The target was an SCP2 domain-containing protein from unclassified Oceanospirillaceae.

Target sequence: MLDLEDLFQQMQQRFNAQAAENIEAVFQYNLSDQQAFSCEIKDASCSFKSGVHAAPDIVLTLSSDLIVEIIAGQADAMPAFMEGSIVAEGDLTLAPALASLFANANE

Starting minibinder sequence: SRAIQRVFDVIAEVARRYGFDVQKAIAFALLVFLQGNPTVDEFERKMKEFYREMVRRAVEENPGLTEERAREILEDLNRAAEEMAELLRENQ

Backbone model:
Amino acid sequence: MLDLEDLFQQMQQRFNAQAAENIEAVFQYNLSDQQAFSCEIKDASCSFKSGVHAAPDIVLTLSSDLIVEIIAGQADAMPAFMEGSIVAEGDLTLAPALASLFANANE
Amino acid sequence: SRAIQRVFDVIAEVARRYGFDVQKAIAFALLVFLQGNPTVDEFERKMKEFYREMVRRAVEENPGLTEERAREILEDLNRAAEEMAELLRENQ
């Protein structure tokens, strides 16, 4: 079973609070092999919760192994995305704003 | 973030120009940034790899697409990736 708290810590470390000051958005991560989680961005903060959010803006669907490897920089998302192992849905006009939110270097 | 916005604008523009799935191209670029804070060179390389795969699939799906035309399209897409890299470097 994926340790979601360790994953949340890694994602939190990359979060750029300054880029998020005027952004309210919800990422939903649907894990194909275990319970989903969401990241809610509000008040220059990101909050992670297990489960499905009622109104996500972006929904990413992938396996728990793949998300861990991608967040850690150990897997290339391109082959997985092209073969359909990662599905992205939602309001992708938000993508440029959301791309900046996790641009901080690893701790 | 203005550089990142302009990068996504270029991605959408070239996808429309050649009839590629705009949402797929935008989603891929988002995933590159979410995967980690890429260097400009890493971003450029990944976008060129993405474009090579998109052209390869277009050739498989469209028997009338000539080798010369496919090469021209890929060259234009690679120049777009280089433009994206330049935009990112100018704002470092």
């Amino acid at each position: 079973m994926l340790d979601l708290e360790d994953l949340f810590q890694q994602m939190q470390q990359r979060f750029n609070a300054q880029a998020a000051e005027n952004i309210e958005a919800v990422f939903q991560y649907n894990l194909s092999d275990q319970q989903a989680f969401s990241c809610e961005i509000k008040d220059a903060s990101c909050s992670f919760k297990s489960g499905v959010h009622a109104a996500p803006d972006i929904v990413l669907t992938l396996s728990s192994d793949l998300i861990v490897e991608i967040i850690a920089g150990q897997a290339d998302a391109m082959p997985a995305f092209m073969e359909g192992s990662i599905v992205a849905e939602g309001d992708l006009t938000l993508a440029p704003a959301l791309a900046s939110l996790f641009a901080n270097a690893n701790e | 973030s203005r550089a990142i916005q302009r990068v996504f604008d270029v991605i959408a523009e070239v996808a429309r120009r050649y009839g590629f799935d705009v949402q797929k191209a935008i989603a891929f670029a988002l995933l590159v940034f979410l995967q980690g804070n890429p260097t400009v060179d890493e971003f450029e390389r990944k976008m060129k790899e993405f474009y090579r795969e998109m052209v390869r699939r277009a050739v498989e799906e469209n028997p009338g697409l000539t080798e010369e035309r496919a090469r021209e399209i890929l060259e234009d897409l690679n120049r777009a990736a280089e433009e994206m890299a330049e935009l990112l470097r100018e704002n470092q």

All structures and effects on binding described here were computed, and none was confirmed by experiment.

## Trial 1: F28Y

Phe28, in the binder's second helix, lay against target Met78 and Phe81. With F28Y, predicted affinity increased, and the variant became the best design so far. Tyr28 kept both contacts, binder Glu53 reached Met78, and binder Gln35 lost its hydrogen bond to the Ala75 backbone. The retained ring probably preserved the hydrophobic fit, but no contact explained a benefit from the hydroxyl.

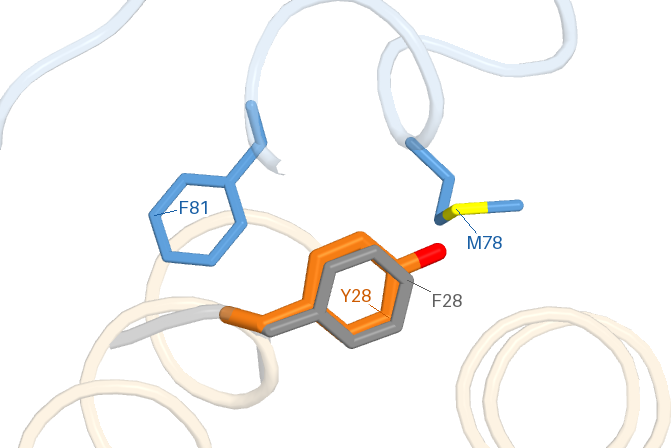
F28Y beside target Met78 and Phe81, with the old side chain in gray, the new one in orange and target residues in blue. Throughout, dashed lines are the polar contacts of just the one model drawn; a bond that most other predictions lack is treated as absent in the text.

## Trial 2: S1A, F33I, L34F

Binder Ser1 had no stable target contact, Phe33 rested on target Ala99, and the Leu34 backbone was hydrogen-bonded to target Arg14. Together, S1A, F33I and L34F were predicted to weaken binding greatly. No reliable complex emerged. Reshaping adjacent hydrophobic residues may have spoiled the fit of helix 2, although their effects could not be separated.

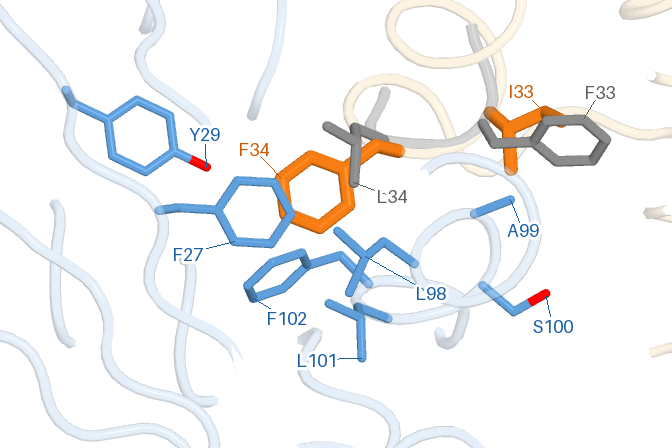
F33I and L34F overlaid on the earlier pose, near target Phe27, Tyr29 and Leu98 through Phe102.

## Trial 3: Q23D, I26Y, N37G

In helix 2, Gln23 contacted target Leu92, and Ile26 grazed Leu92 and Ala95. The binder's loop residue Asn37 lay against target Ala103. Combining Q23D, I26Y and N37G left predicted affinity essentially unchanged, and none was kept. Asp23 still met Leu92, Tyr26 spread over Leu92, Thr93, Ala95 and Pro96, and Gly37 only brushed the target. Gains and losses may have cancelled.

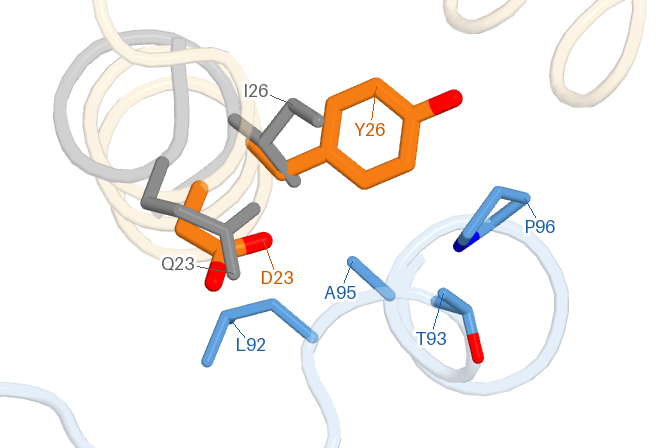
I26Y and Q23D with target Leu92, Thr93, Ala95 and Pro96.

## Trial 4: Q23D

Q23D alone replaced the glutamine beside target Leu92 with a shorter, acidic residue. The variant was predicted to bind about as tightly as the best design so far and was not retained. Asp23 maintained the contact, suggesting that it did not depend on glutamine's length or amide.

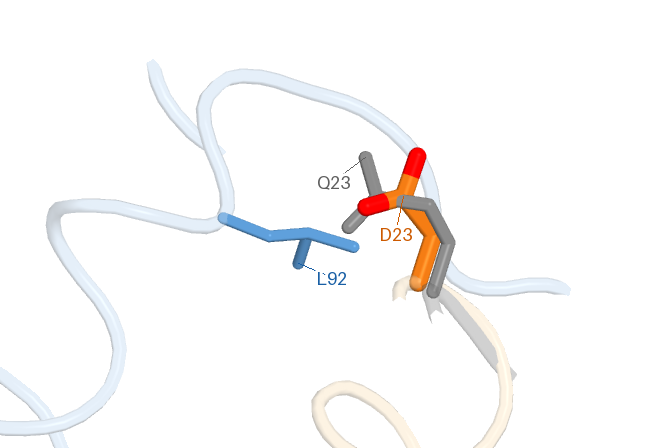
Q23D next to target Leu92.

## Trial 5: L31W

L31W enlarged a helix 2 residue that sat against target Phe81 and Ile86. Predicted affinity decreased sharply, and the binder could not be placed with confidence. The indole ring was probably too bulky for a hydrophobic site that accommodated leucine.

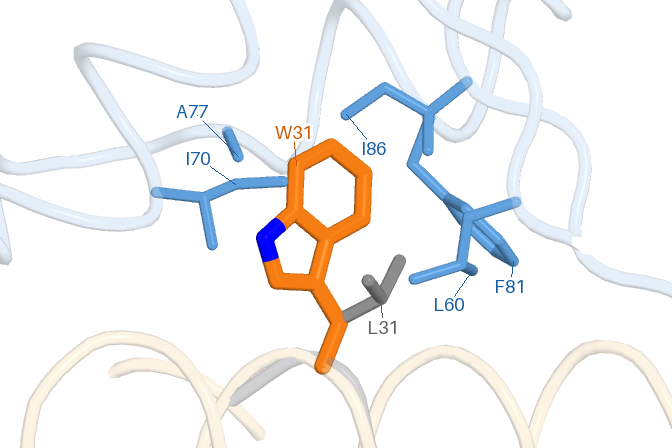
L31W superimposed on the earlier pose, among target Leu60, Ile70, Ala77, Phe81 and Ile86.

## Trial 6: N37G

N37G alone removed the loop side chain that contacted target Ala103. This was expected to reduce affinity severely, and the binding mode became uncertain. Glycine may have loosened the loop, but the same substitution had been tolerated in trial 3. Any such cost therefore depended on the surrounding sequence, and the contacts did not establish why.

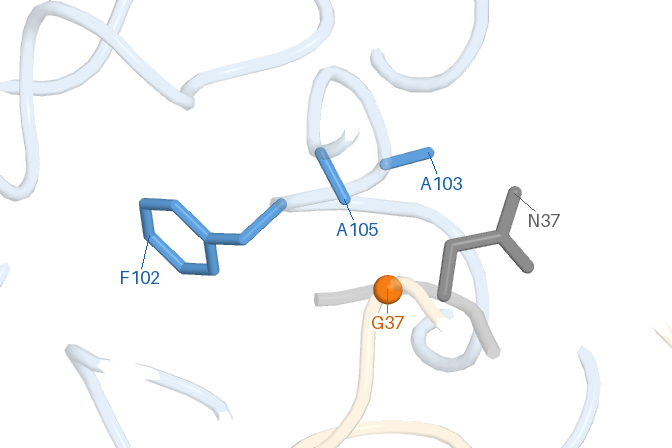
N37G overlaid on the earlier pose, near target Phe102, Ala103 and Ala105.

## Trial 7: Q23E, Y28F, L30F

Binder Gln23 touched target Leu92, Tyr28 covered Met78 and Phe81, and Leu30 met Ala95 and Leu98. The variant carrying Q23E, Y28F and L30F was predicted to bind more weakly. Glu23 made only marginal contact with Leu92, whereas Phe30 additionally reached target Phe27 and Ala99, and binder Lys46 formed a salt bridge with Asp76. Undoing the favorable substitution of trial 1 plausibly contributed to the decline, leaving the effect of Phe30 unresolved.

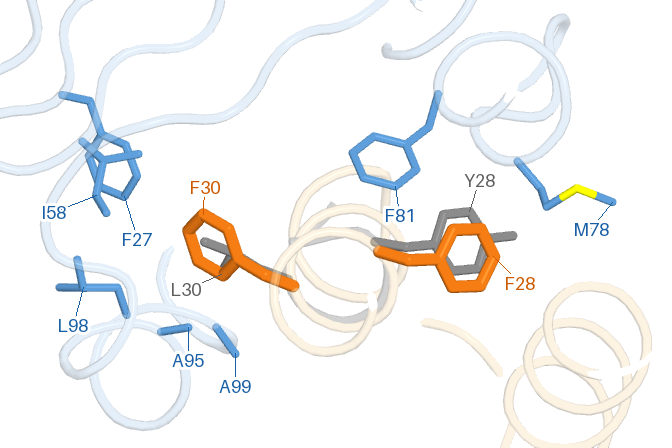
L30F and Y28F with target Phe27, Met78, Phe81, Ala95, Leu98 and Ala99.

## Trial 8: L31G

L31G removed the binder side chain that engaged target Phe81 and Ile86. A large decrease in predicted affinity followed, with no dependable bound structure. Glycine probably left the hydrophobic site empty and may have destabilized the helix. Together with trial 5, this suggested a need for a medium-sized side chain.

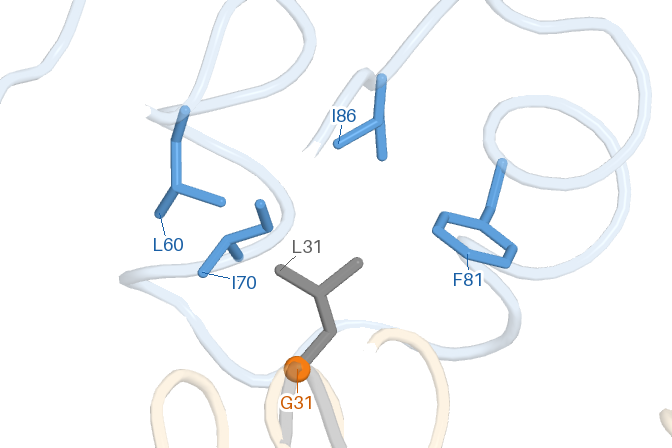
L31G placed on the earlier pose, with target Leu60, Ile70, Phe81 and Ile86.

## Trial 9: F8L, L34P, E49Q

Phe8, in binder helix 1, contacted target Ala95, Pro96 and Ala99. The Leu34 backbone bonded to target Arg14, and Glu49 in helix 3 lay near the similarly charged target Asp76. F8L, L34P and E49Q were jointly expected to reduce affinity greatly. The binder's position was left unresolved. Proline may have distorted the end of helix 2, or leucine covered less surface than Phe8, outweighing any relief of charge repulsion.

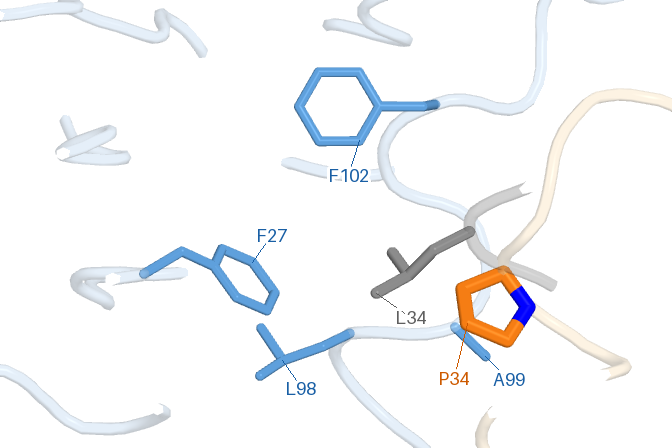
L34P superimposed on the earlier pose, near target Phe27, Leu98, Ala99 and Phe102.

## Trial 10: F33N

F33N exchanged the aromatic ring resting on target Ala99 for a small polar amide. The variant was predicted to bind far more weakly and yielded no trustworthy complex. Asparagine probably offered poor cover for this nonpolar spot, and it is also less favorable in a helix.

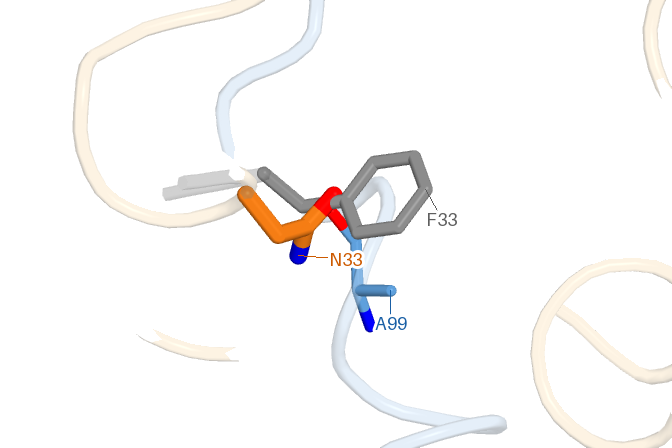
F33N overlaid on the earlier pose, beside target Ala99.

## Trial 11: A27K

Ala27, in binder helix 2, lay against target Phe81. A27K caused a steep decrease in predicted affinity, and no convincing binding mode was found. The close approach to the aromatic ring likely left little room for a long side chain, particularly one whose charge needed solvation.

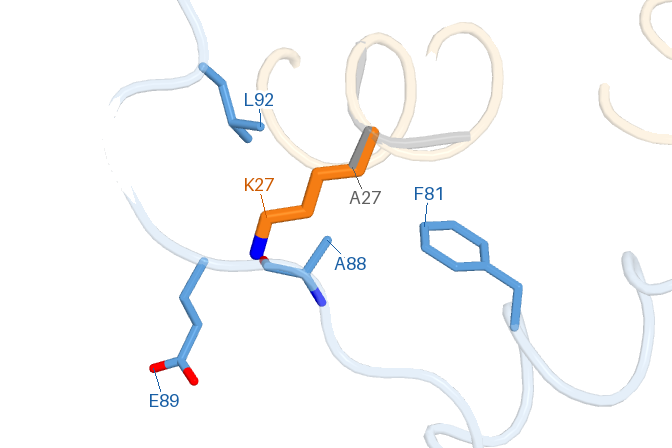
A27K placed on the earlier pose, near target Phe81, Ala88, Glu89 and Leu92.

## Trial 12: V32L, P38L, V40I

V32L, P38L and V40I altered helix 2, the following loop and helix 3, at positions without stable target contacts. Predicted affinity increased, and all three substitutions were carried forward with F28Y as the best design so far.

Leu32 still had no persistent contact, while Leu38 and Ile40 only skimmed target Asn104 and Glu107, respectively. Elsewhere, binder Gly36 gained a backbone-to-backbone hydrogen bond with Ile70, and Lys46 formed a salt bridge with Asp76. The contacts of binder Gln35 with Ile70 and Asn37 with Ala103 were lost. The benefit may have arisen indirectly from a repositioned loop, and it could not be assigned to any one substitution.

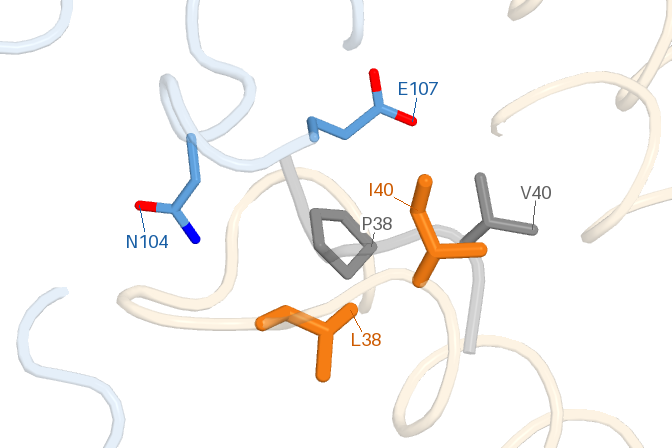
V40I and P38L with target Asn104 and Glu107.

## Trial 13: I26Y

I26Y alone enlarged the binder residue that lightly touched target Leu92 and Ala95. Predicted affinity stayed about the same, so Ile26 was retained. As in trial 3, tyrosine lay across Leu92, Thr93, Ala95 and Pro96. Covering more of this surface apparently added little.

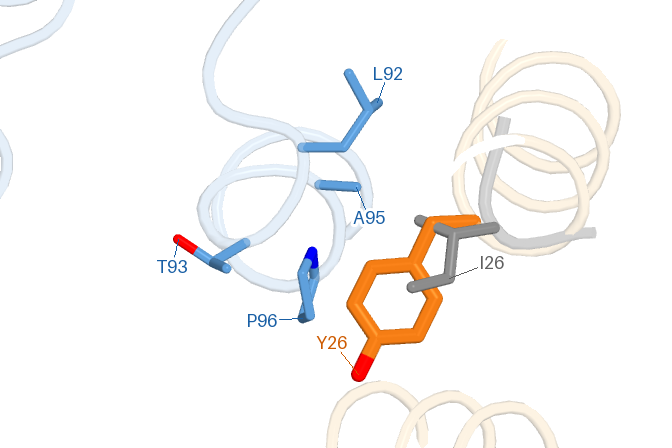
I26Y against target Leu92, Thr93, Ala95 and Pro96.

## Trial 14: K24M

Binder Lys24 ran alongside target Phe81 and Met82. K24M was expected to reduce affinity drastically, and the complex was no longer modelled reliably. The contacts did not explain this, since methionine would ordinarily suit such nonpolar neighbors. Lysine may have helped by pairing a hydrocarbon stem with a charged tip suited to solvent.

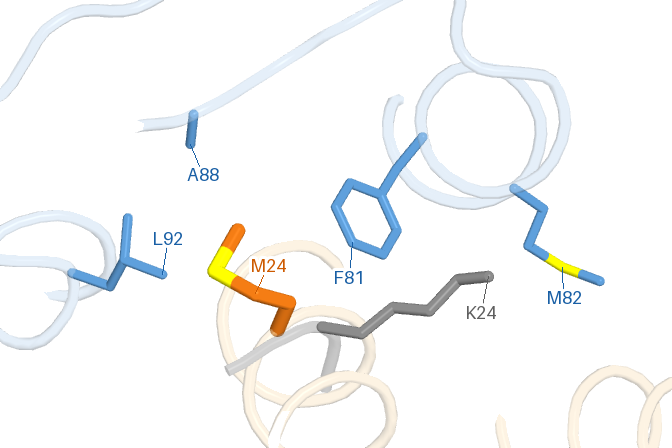
K24M overlaid on the earlier pose, near target Phe81, Met82, Ala88 and Leu92.

## Trial 15: V7I, I26Y, E86R

Binder Val7 in helix 1 and Glu86 in helix 4 lacked stable target contacts, and Ile26 grazed target Leu92 and Ala95. V7I, I26Y and E86R together had no appreciable effect on predicted affinity and were not adopted. Tyr26 repeated its broader contacts, while Ile7 and Arg86 remained unengaged. Binder Leu30 and Leu34 reached target Phe27, and Leu34 also met Phe102, but Lys24 lost Met82. These shifts evidently brought no net benefit.

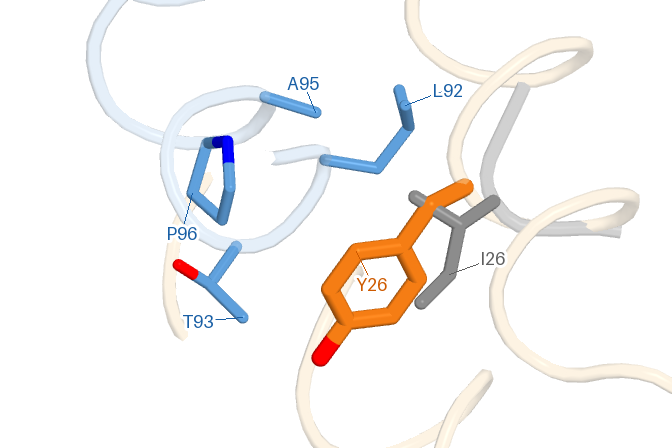
I26Y with target Leu92, Thr93, Ala95 and Pro96.

## Trial 16: D41E

D41E lengthened an acidic residue in binder helix 3 that had no lasting contact with the target. Binding was predicted to be much the same, and Asp41 was kept. Glu41 also stayed clear of the target, although binder Gln35 regained contact with Ile70. Conserving the charge outside the interface probably explained the lack of effect.

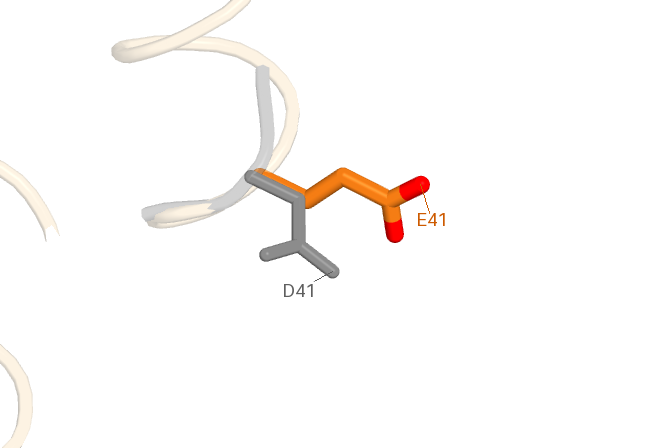
D41E, with no target residue close enough to be drawn.

## Trial 17: I4V, L31Q, E49I

Binder Ile4 contacted target Ala99 and Ser100, and Leu31 sat among Leu60, Phe81 and Ile86. Binder Glu49 touched Met78 near the negative charge of Asp76. With I4V, L31Q and E49I, predicted affinity decreased greatly. No bound arrangement was well supported. Placing a polar amide in the hydrophobic site was a plausible cause, given the sensitivity of position 31 in trials 5 and 8, but the other substitutions may have contributed.

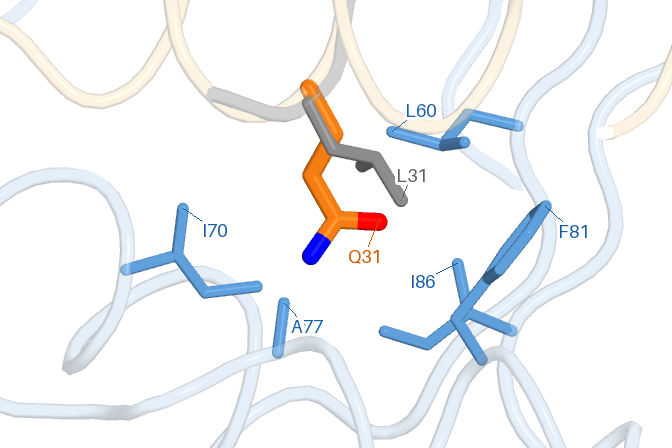
L31Q superimposed on the earlier pose, among target Leu60, Ile70, Ala77, Phe81 and Ile86.

## Trial 18: Y28E, L30I, N37I

Binder Tyr28 lay against target Met78 and Phe81, Leu30 met Ala95, Leu98 and Ala99, and Asn37 brushed Ala72 and Asn104. The combination of Y28E, L30I and N37I was predicted to bind much more weakly. The binder again lacked a well-defined placement. Glutamate probably suited the nonpolar patch poorly, and the branched isoleucines may have strained the helix or loop, but no cause was isolated.

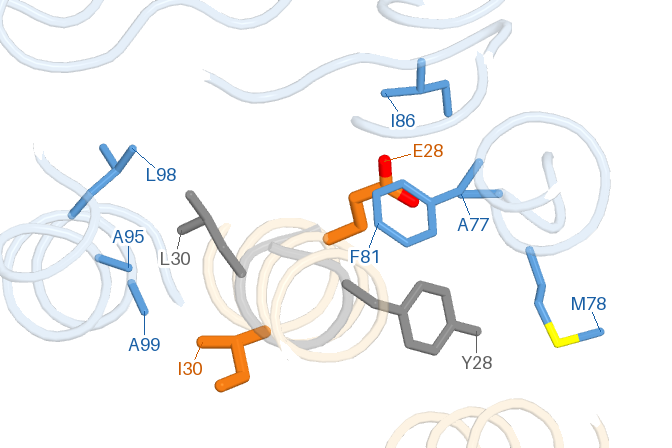
L30I and Y28E overlaid on the earlier pose, with target Met78, Phe81, Ala95, Leu98 and Ala99.

## Final design and target preferences

The best design overall came from trial 12. It carried F28Y, V32L, P38L and V40I and was predicted to bind more tightly than the starting design.

Final sequence: SRAIQRVFDVIAEVARRYGFDVQKAIAYALLLFLQGNLTIDEFERKMKEFYREMVRRAVEENPGLTEERAREILEDLNRAAEEMAELLRENQ

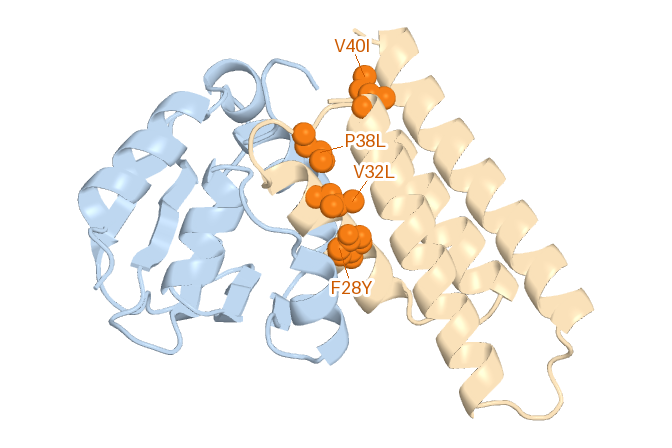
The final complex, with the target in pale blue, the binder in pale orange and side chains that differ from the start as orange spheres.

The predictions favored a largely hydrophobic interface centered on binder helix 2. Around target Phe81, they favored a small residue at position 27, tyrosine over phenylalanine at 28, and leucine at 31, which also reached Leu60 and Ile86. Lysine was preferred to methionine at 24. Target Met82 was contacted by that lysine and by binder Phe50, Glu53 and Arg57, although those three were never varied.

The target helix bearing Ala95 through Ala99 was covered by nonpolar binder residues Ile4, Phe8, Leu30 and Phe33, of which only Phe33 was tested alone. Polar contacts supplemented these surfaces, including backbone hydrogen bonds from binder Leu34 to Arg14, Gln35 to Asn104, and Gly36 to Ile70 and Ile71, and the salt bridge from binder Lys46 to Asp76.

The predictions argued against a long charged residue at 27, a much larger or smaller one at 31, and a small polar one at 33. Glycine at 37 was risky, and combinations placing glutamate at 28, glutamine at 31 or proline at 34 were disfavored. Positions 23, 26 and 41 accepted substitutions without predicted gain. Added contact alone did not ensure higher predicted affinity, whereas a set of substitutions around the loop after helix 2 raised it while making little direct contact.